Q: What is the target?

A: A CinA C-terminal domain-containing protein from Rickettsiales, possibly just one domain of it. The site spans an exposed strand and the helices and loops beside it.

Q: Here is the target sequence: MLDSQLIAIVEKIKTAAQKGVTISAAESCTGGMLAAYLTAISGSSKYFHGGIVSYSNSAKINLLSVNVGTLEKFGAVSEETAREMATGARKVLASDLAISITGIAGDTGGTRDKPIGMVCFAIANNEGVQSYTHHFTGDRTEVRQQACKIALELLLAKMTRI

And the starting 68-residue minibinder: MSLIQRLKKAGLSNAEVLATIAFALDKGIIKPGKLNEVEVEKLPVLSPEEVEKYKGKVKIILPPEDDQ

Predicted structure:
Amino acid sequence: MLDSQLIAIVEKIKTAAQKGVTISAAESCTGGMLAAYLTAISGSSKYFHGGIVSYSNSAKINLLSVNVGTLEKFGAVSEETAREMATGARKVLASDLAISITGIAGDTGGTRDKPIGMVCFAIANNEGVQSYTHHFTGDRTEVRQQACKIALELLLAKMTRI
Amino acid sequence: MSLIQRLKKAGLSNAEVLATIAFALDKGIIKPGKLNEVEVEKLPVLSPEEVEKYKGKVKIILPPEDDQ
């Protein structure tokens, strides 16, 4: 069941996109949940060009053109990888704006340096790419839901900027 | 134009686009990370059976084909 608070953000994204701005997504730990939110309302084909779910490093390389060296040096959960995921999605899906999510939703996979709940985001447009790191609490489902909320808010903020 | 856009312009359904990309990656027709560099005329035309087999092998989520 999709959360009504997040759907409300998607309605605002639809409104902001009426200027002709298009978006795409690259997901890892959220597994397609962000794309599910973005496509949940009617008319989504007018602003959403598509999403790529890249669980594995090979999917990041094959579909999103993430560099092997980036994955080797910084890991799949990093702002560096998130930036390349967003840039790749923007190119592959031919959108004005792209958002990426890569993180550690749990209940396993964390380390001292990259704990469970660490999620990296990036947003790419024609001017470049910006990245962010958030640390969420909660179980796997709660981490993934919070990640989707932040991604939607980043998209909306970028679309409503002057 | 992206490969996805070129394939859609050529009349392929969402399922046909996904299957074509998956098949081409599997057969080495598309090099990893080079989707947009391939020419549409180099890509195979898949049978309905091949579309069913390959359409789920890439995790690309496209918007609904209707215009609502």

How do they meet?

A: Binder residues 59–61 run along target G51–V53, joined by backbone hydrogen bonds, while the binder's 32–36 loop meets target N62, L63, S65 and K91. Residues are the binder's unless I say "target". Every structure and binding effect here is a prediction, not a measurement.

Q: In the model, does the first step, K59I with D66K, tighten or loosen the complex?

A: It loosens it greatly, leaving no reliable pose. K59 packs against target V53 and shares a backbone hydrogen bond with it, while D66 has no steady contact. Neither mutation can be blamed separately.

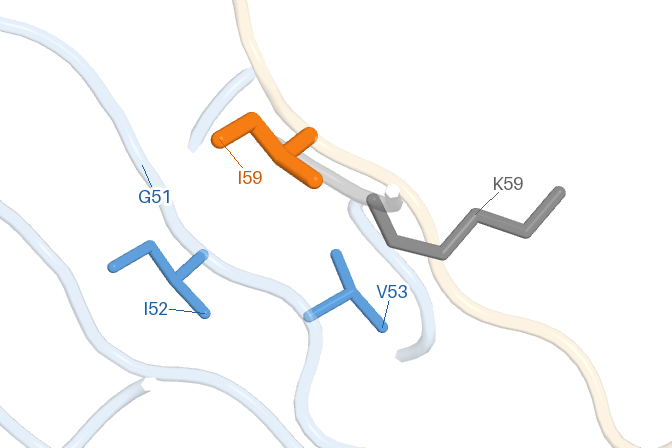
K59I near target G51, I52 and V53, with the old side chain gray, the new one orange and target residues blue. The close-ups each come from a single predicted structure, whose polar contacts are dashed; only those that persist from model to model count as bonds in the text.

Q: Would I61F with P64D beat the best design so far?

A: Probably not; it is predicted to fall short. F61 keeps the backbone bond to target G51 but rests against target G51 and V53 instead of A35, so the ring may fit less well. Position 64 only grazes the target either way.

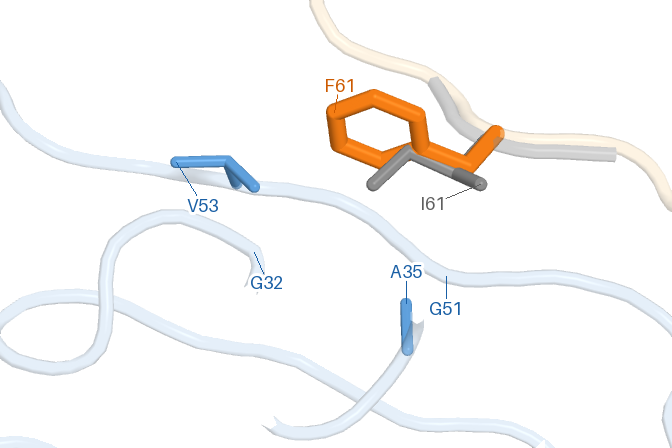
I61F among target G32, A35, G51 and V53.

Q: Before I order I60F with D67E, does it hurt binding?

A: Yes, predicted binding suffers badly, and the pose becomes uncertain. I60 lies against target I52, and D67 hydrogen-bonds to target S45. Either larger replacement might disturb the fit.

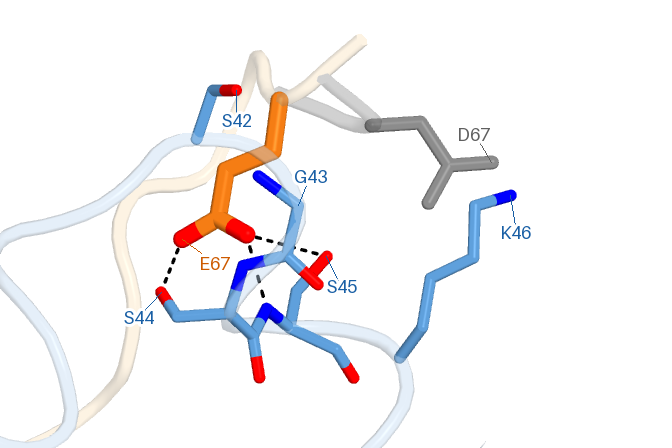
D67E beside target S42 through K46.

Q: Does K59W tighten or loosen the modelled complex?

A: It loosens it. Tryptophan keeps the contacts with target V53, but I60 comes off target I52. The bulky ring may shift its neighbour.

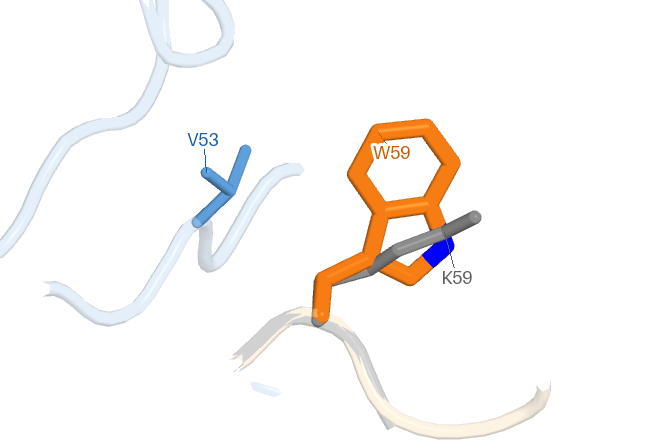
K59W beside target V53.

Q: If built, would Q5E with K59R do better?

A: Probably not; predicted binding is weaker. Arginine keeps lysine's charge and its contacts with target V53, and position 5 still skims target H49 and A94. The contacts don't explain the loss.

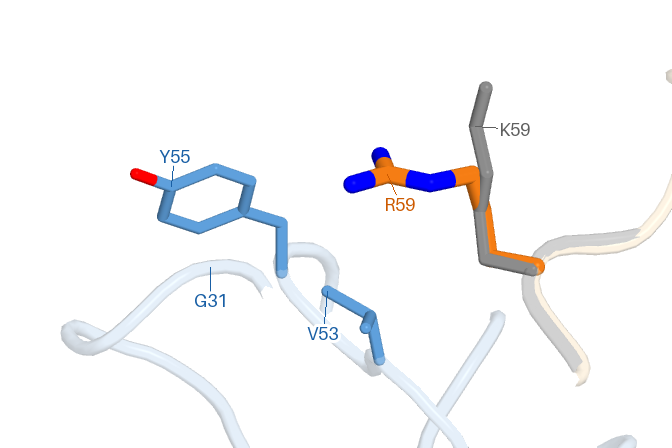
K59R near target G31, V53 and Y55.

Q: Is P63F expected to hurt binding?

A: Yes, severely, with no dependable pose. P63 sits against target S45. Proline is compact and restricts the backbone, so it may set a shape that phenylalanine cannot hold.

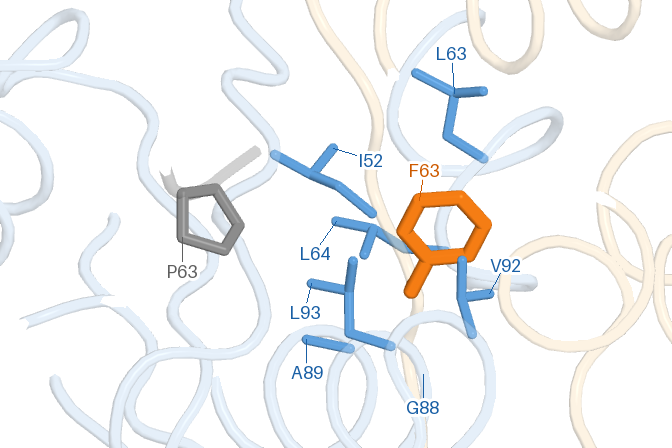
P63F laid onto the earlier design's pose, with target I52, L63, V92 and L93.

Q: What does P64Q do to the modelled complex?

A: It loosens it, although P63 gains packing on target F48. Position 64 merely trades a brush with target S44 for one with target S45, so proline's value may be its stiffness.

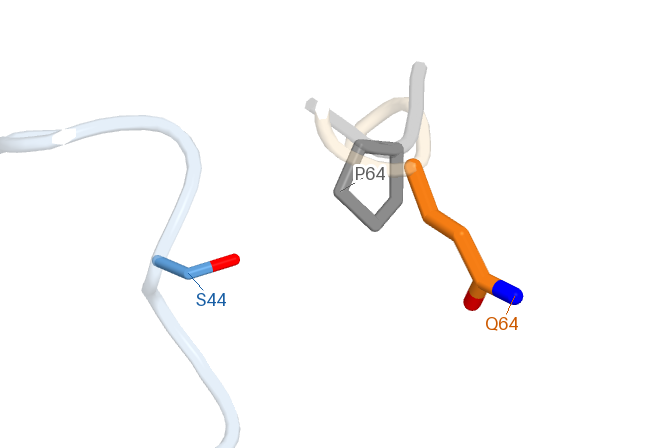
P64Q beside target S44.

Q: Would K59Y with P63L beat the best design so far?

A: Probably not; it is predicted to fall far short, without a credible pose. Residues that meet target V53 and S45 change together, so their shares are unknown.

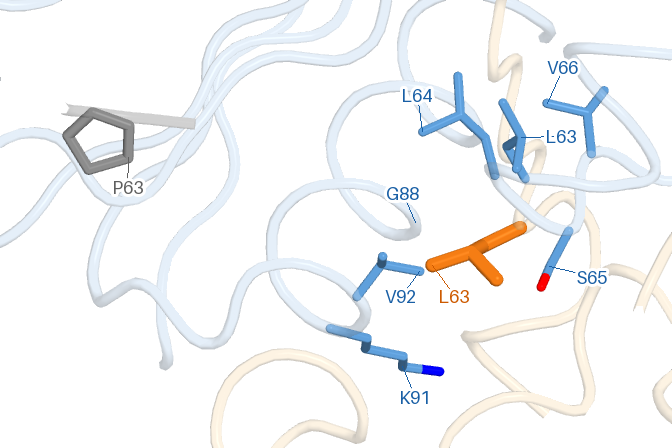
P63L laid onto the earlier design's pose, with target L63, K91 and V92.

Q: Before I order L25F, does it hurt binding?

A: No, it is predicted to be essentially neutral, and it isn't kept. L25, in the second helix, just reaches target L63. Phenylalanine packs against target N62 and L63, but I60 loses target I52, perhaps cancelling the gain.

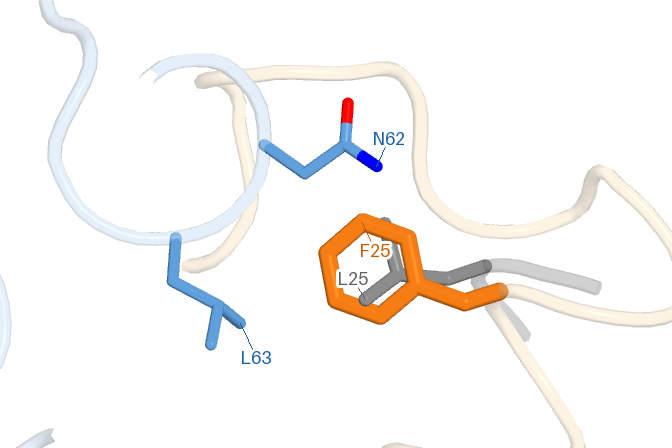
L25F beside target N62 and L63.

Q: In the model, does I4L tighten or loosen the complex?

A: It loosens it. In the first helix, leucine presses on target V92 and L93, which isoleucine only brushes. Closer hydrophobic contact usually helps, so the contacts don't account for this.

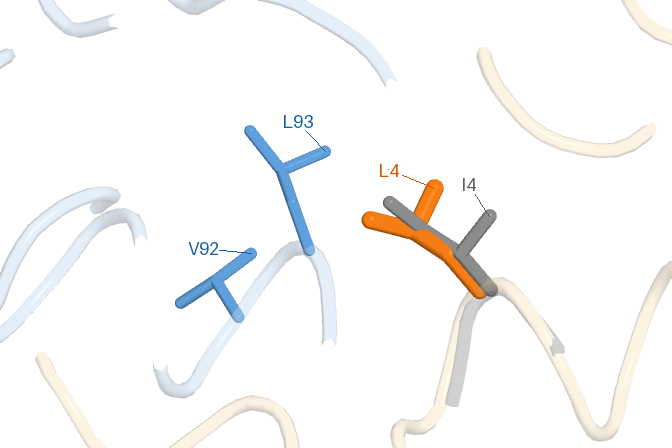
I4L beside target V92 and L93.

Q: Would L25M with I60S come out ahead?

A: Probably not; it is predicted to trail far behind, with no settled pose. L25 only grazes target L63, whereas small, polar serine removes the hydrophobic bulk facing target I52. That is the likelier cause, though not isolated.

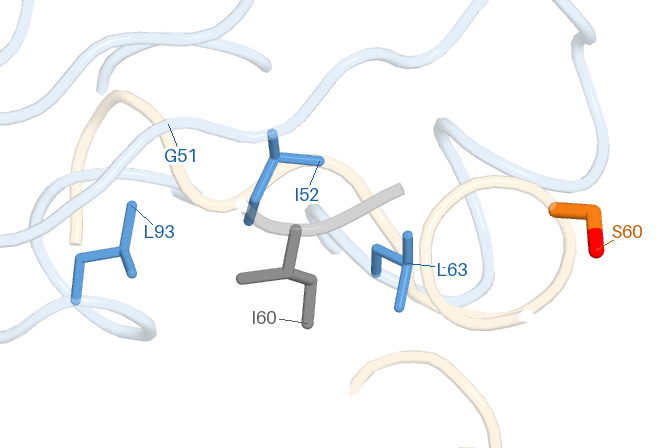
I60S laid onto the earlier design's pose, with target G51, I52, L63 and L93.

Q: Does S2A with L35I hurt binding?

A: No, it is predicted to help, and this becomes the best design so far. Position 2 still skims target K91, V92 and A94, and position 35 still packs on target L63. I61 adds packing on target G51, suggesting a subtle resettling that neither mutation can claim alone.

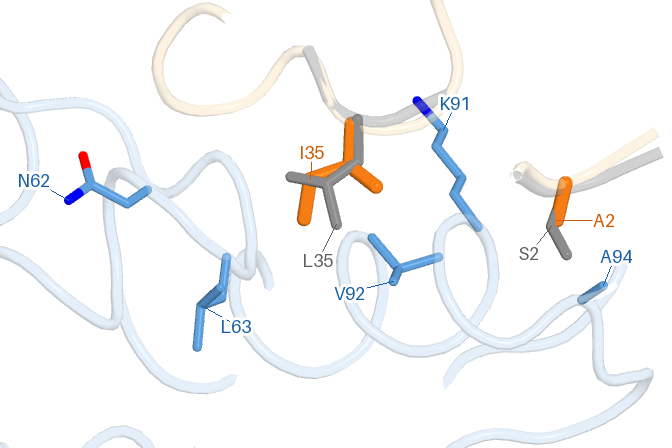
L35I and S2A with target N62, L63, K91, V92 and A94.

Q: From there, does I35F with I61F tighten or loosen the modelled complex?

A: It loosens it greatly. Position 35 moves from target L63 to V92, F61 again gives up target A35, and G33 loses its backbone bond to target N62. The rings may be too bulky to seat properly.

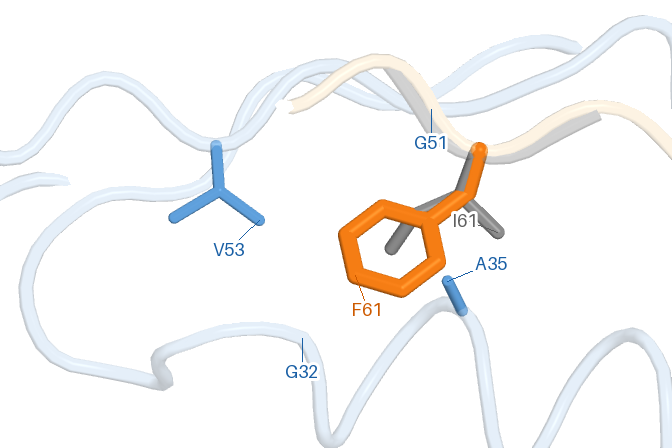
I61F with target G32, A35, G51 and V53.

Q: Would A24G beat the best design so far?

A: Most likely, yes; predicted binding improves, and it is carried forward. Position 24, in the second helix, has no steady target contact before or after, but Q68's backbone gains a hydrogen bond to target S45. The benefit is presumably indirect.

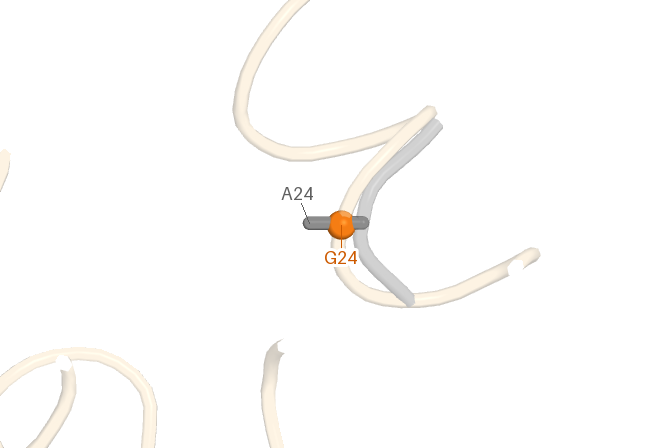
A24G, with no target residue close enough to draw.

Q: Before I order Q5F with P63V, does it hurt binding?

A: Yes, predicted binding suffers heavily, and no convincing pose emerges. In the best design so far, Q5 rests on target A94, and P63 on target S45 and H49. Losing proline is a plausible cause, but Q5F may contribute.

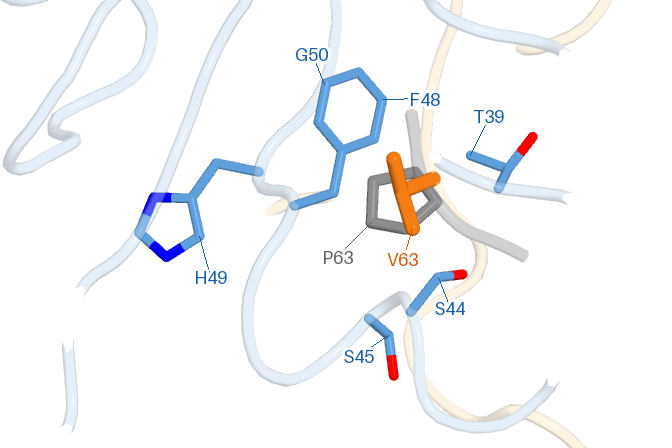
P63V near target S44, S45, F48 and H49.

Q: Does I61M with D67S tighten or loosen the complex?

A: Neither; modelled binding is about unchanged, and the pair isn't kept. Methionine retains target A35 and the backbone bond to target G51, though not the packing there. D67's hydrogen bonds to target G43, S44 and S45 vanish, as does Q68's, while V58 gains target L63. Either the tail's bonds matter little or other changes compensate.

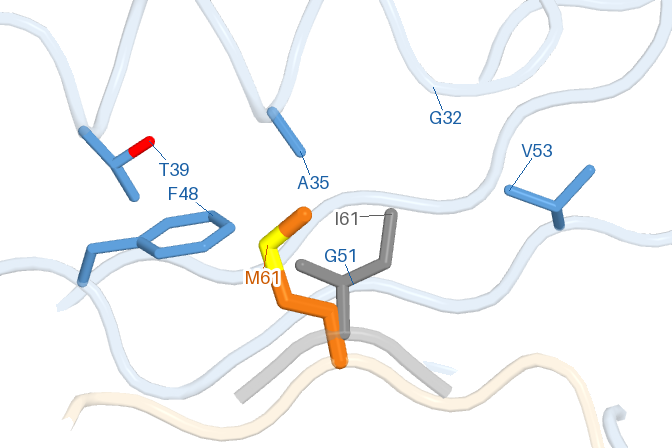
I61M among target A35, F48, G51 and V53.

Q: Would P63K do better than the best design so far?

A: Probably not; predicted binding is far weaker, and the pose is unresolved. A flexible, charged chain replaces the ring against target S45 and H49, again suggesting that proline's shape matters.

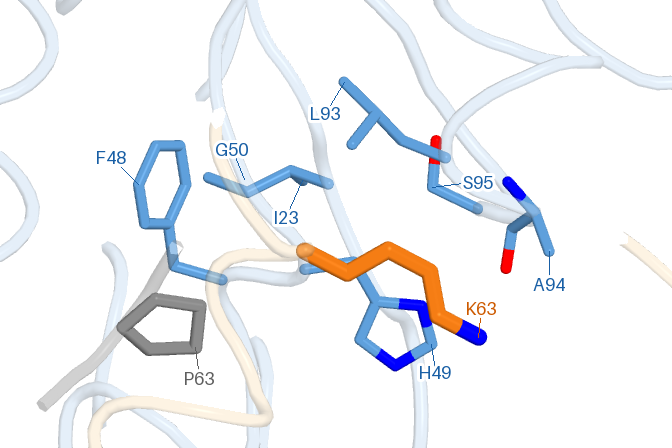
P63K laid onto the earlier design's pose, with target F48, H49, G50 and L93.

Q: Is N36M with L62H expected to hurt binding?

A: Yes, greatly; the model finds no trustworthy pose. Methionine's side chain cannot replace N36's hydrogen bond to the backbone of target K91, and histidine adds polarity where L62 brushes target H49, G50 and L93. Either could matter.

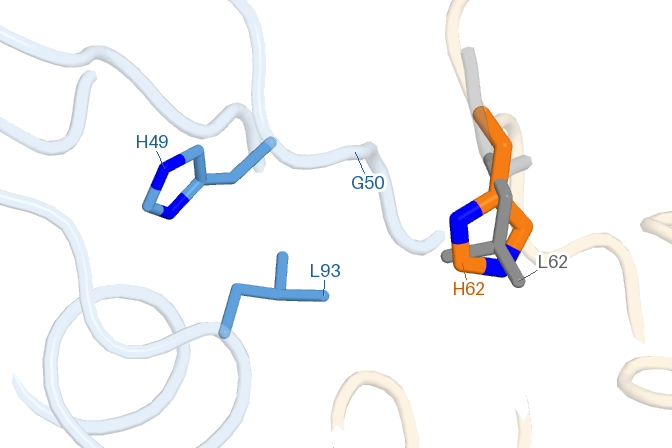
L62H near target H49, G50 and L93.

Q: Does I35L with V45P tighten or loosen the modelled complex?

A: It tightens it, and both are kept. The restored leucine only skims target N62, L63 and V92, while V58 takes up packing on target L63 and Q68 loses its bond to target S45. Position 45 has no steady target contact; proline might stiffen its loop, but its role isn't isolated.

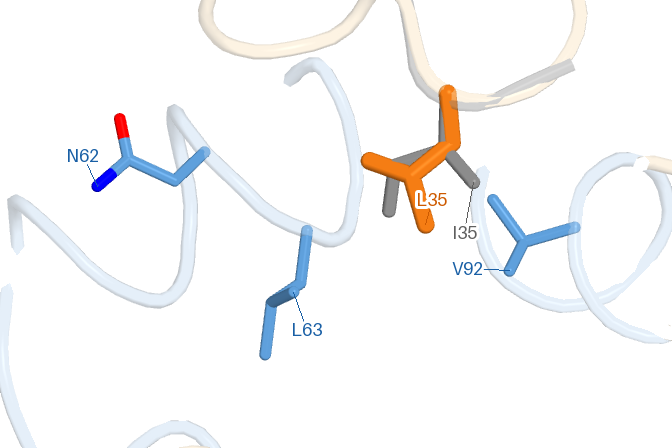
I35L beside target N62, L63 and V92.

Q: Which design is best overall?

A: That one. It differs from the start by S2A, A24G and V45P, has a confidently modelled interface, and is predicted to bind far better.

Its sequence is: MALIQRLKKAGLSNAEVLATIAFGLDKGIIKPGKLNEVEVEKLPPLSPEEVEKYKGKVKIILPPEDDQ

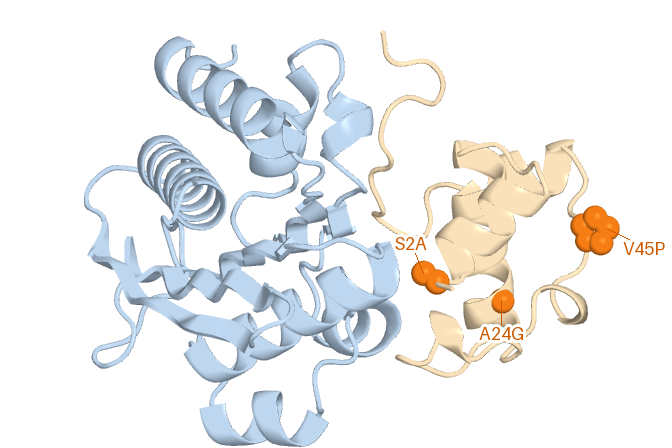
The final complex, with the target pale blue, the binder pale orange and side chains that differ from the start as orange spheres.

Q: So what does this target want from a binder?

A: The predictions favor backbone pairing from positions 59 and 61 to target V53 and G51, supported by aliphatic packing: V58 on target L63, I60 on target I52 and L63, and I61 on target A35 and G51. Methionine seems tolerable at 61, and lysine fares best at 59. They favor proline at 63, against target S45 and H49, and at 64.

Nearby, the favored design sets L25 and P32 against target N62 and Q5 against target A94. G33's backbone bonds to target I61, N62 and S65, and N36's polar side chain bonds to the backbone of target K91. Leucine or isoleucine suits 35.

The predictions argue against replacing P63, putting aromatic rings at 59–61 or, less certainly, making 60 small and polar. They favor preserving this core and making modest changes around it, since extra contact alone doesn't guarantee better predicted binding.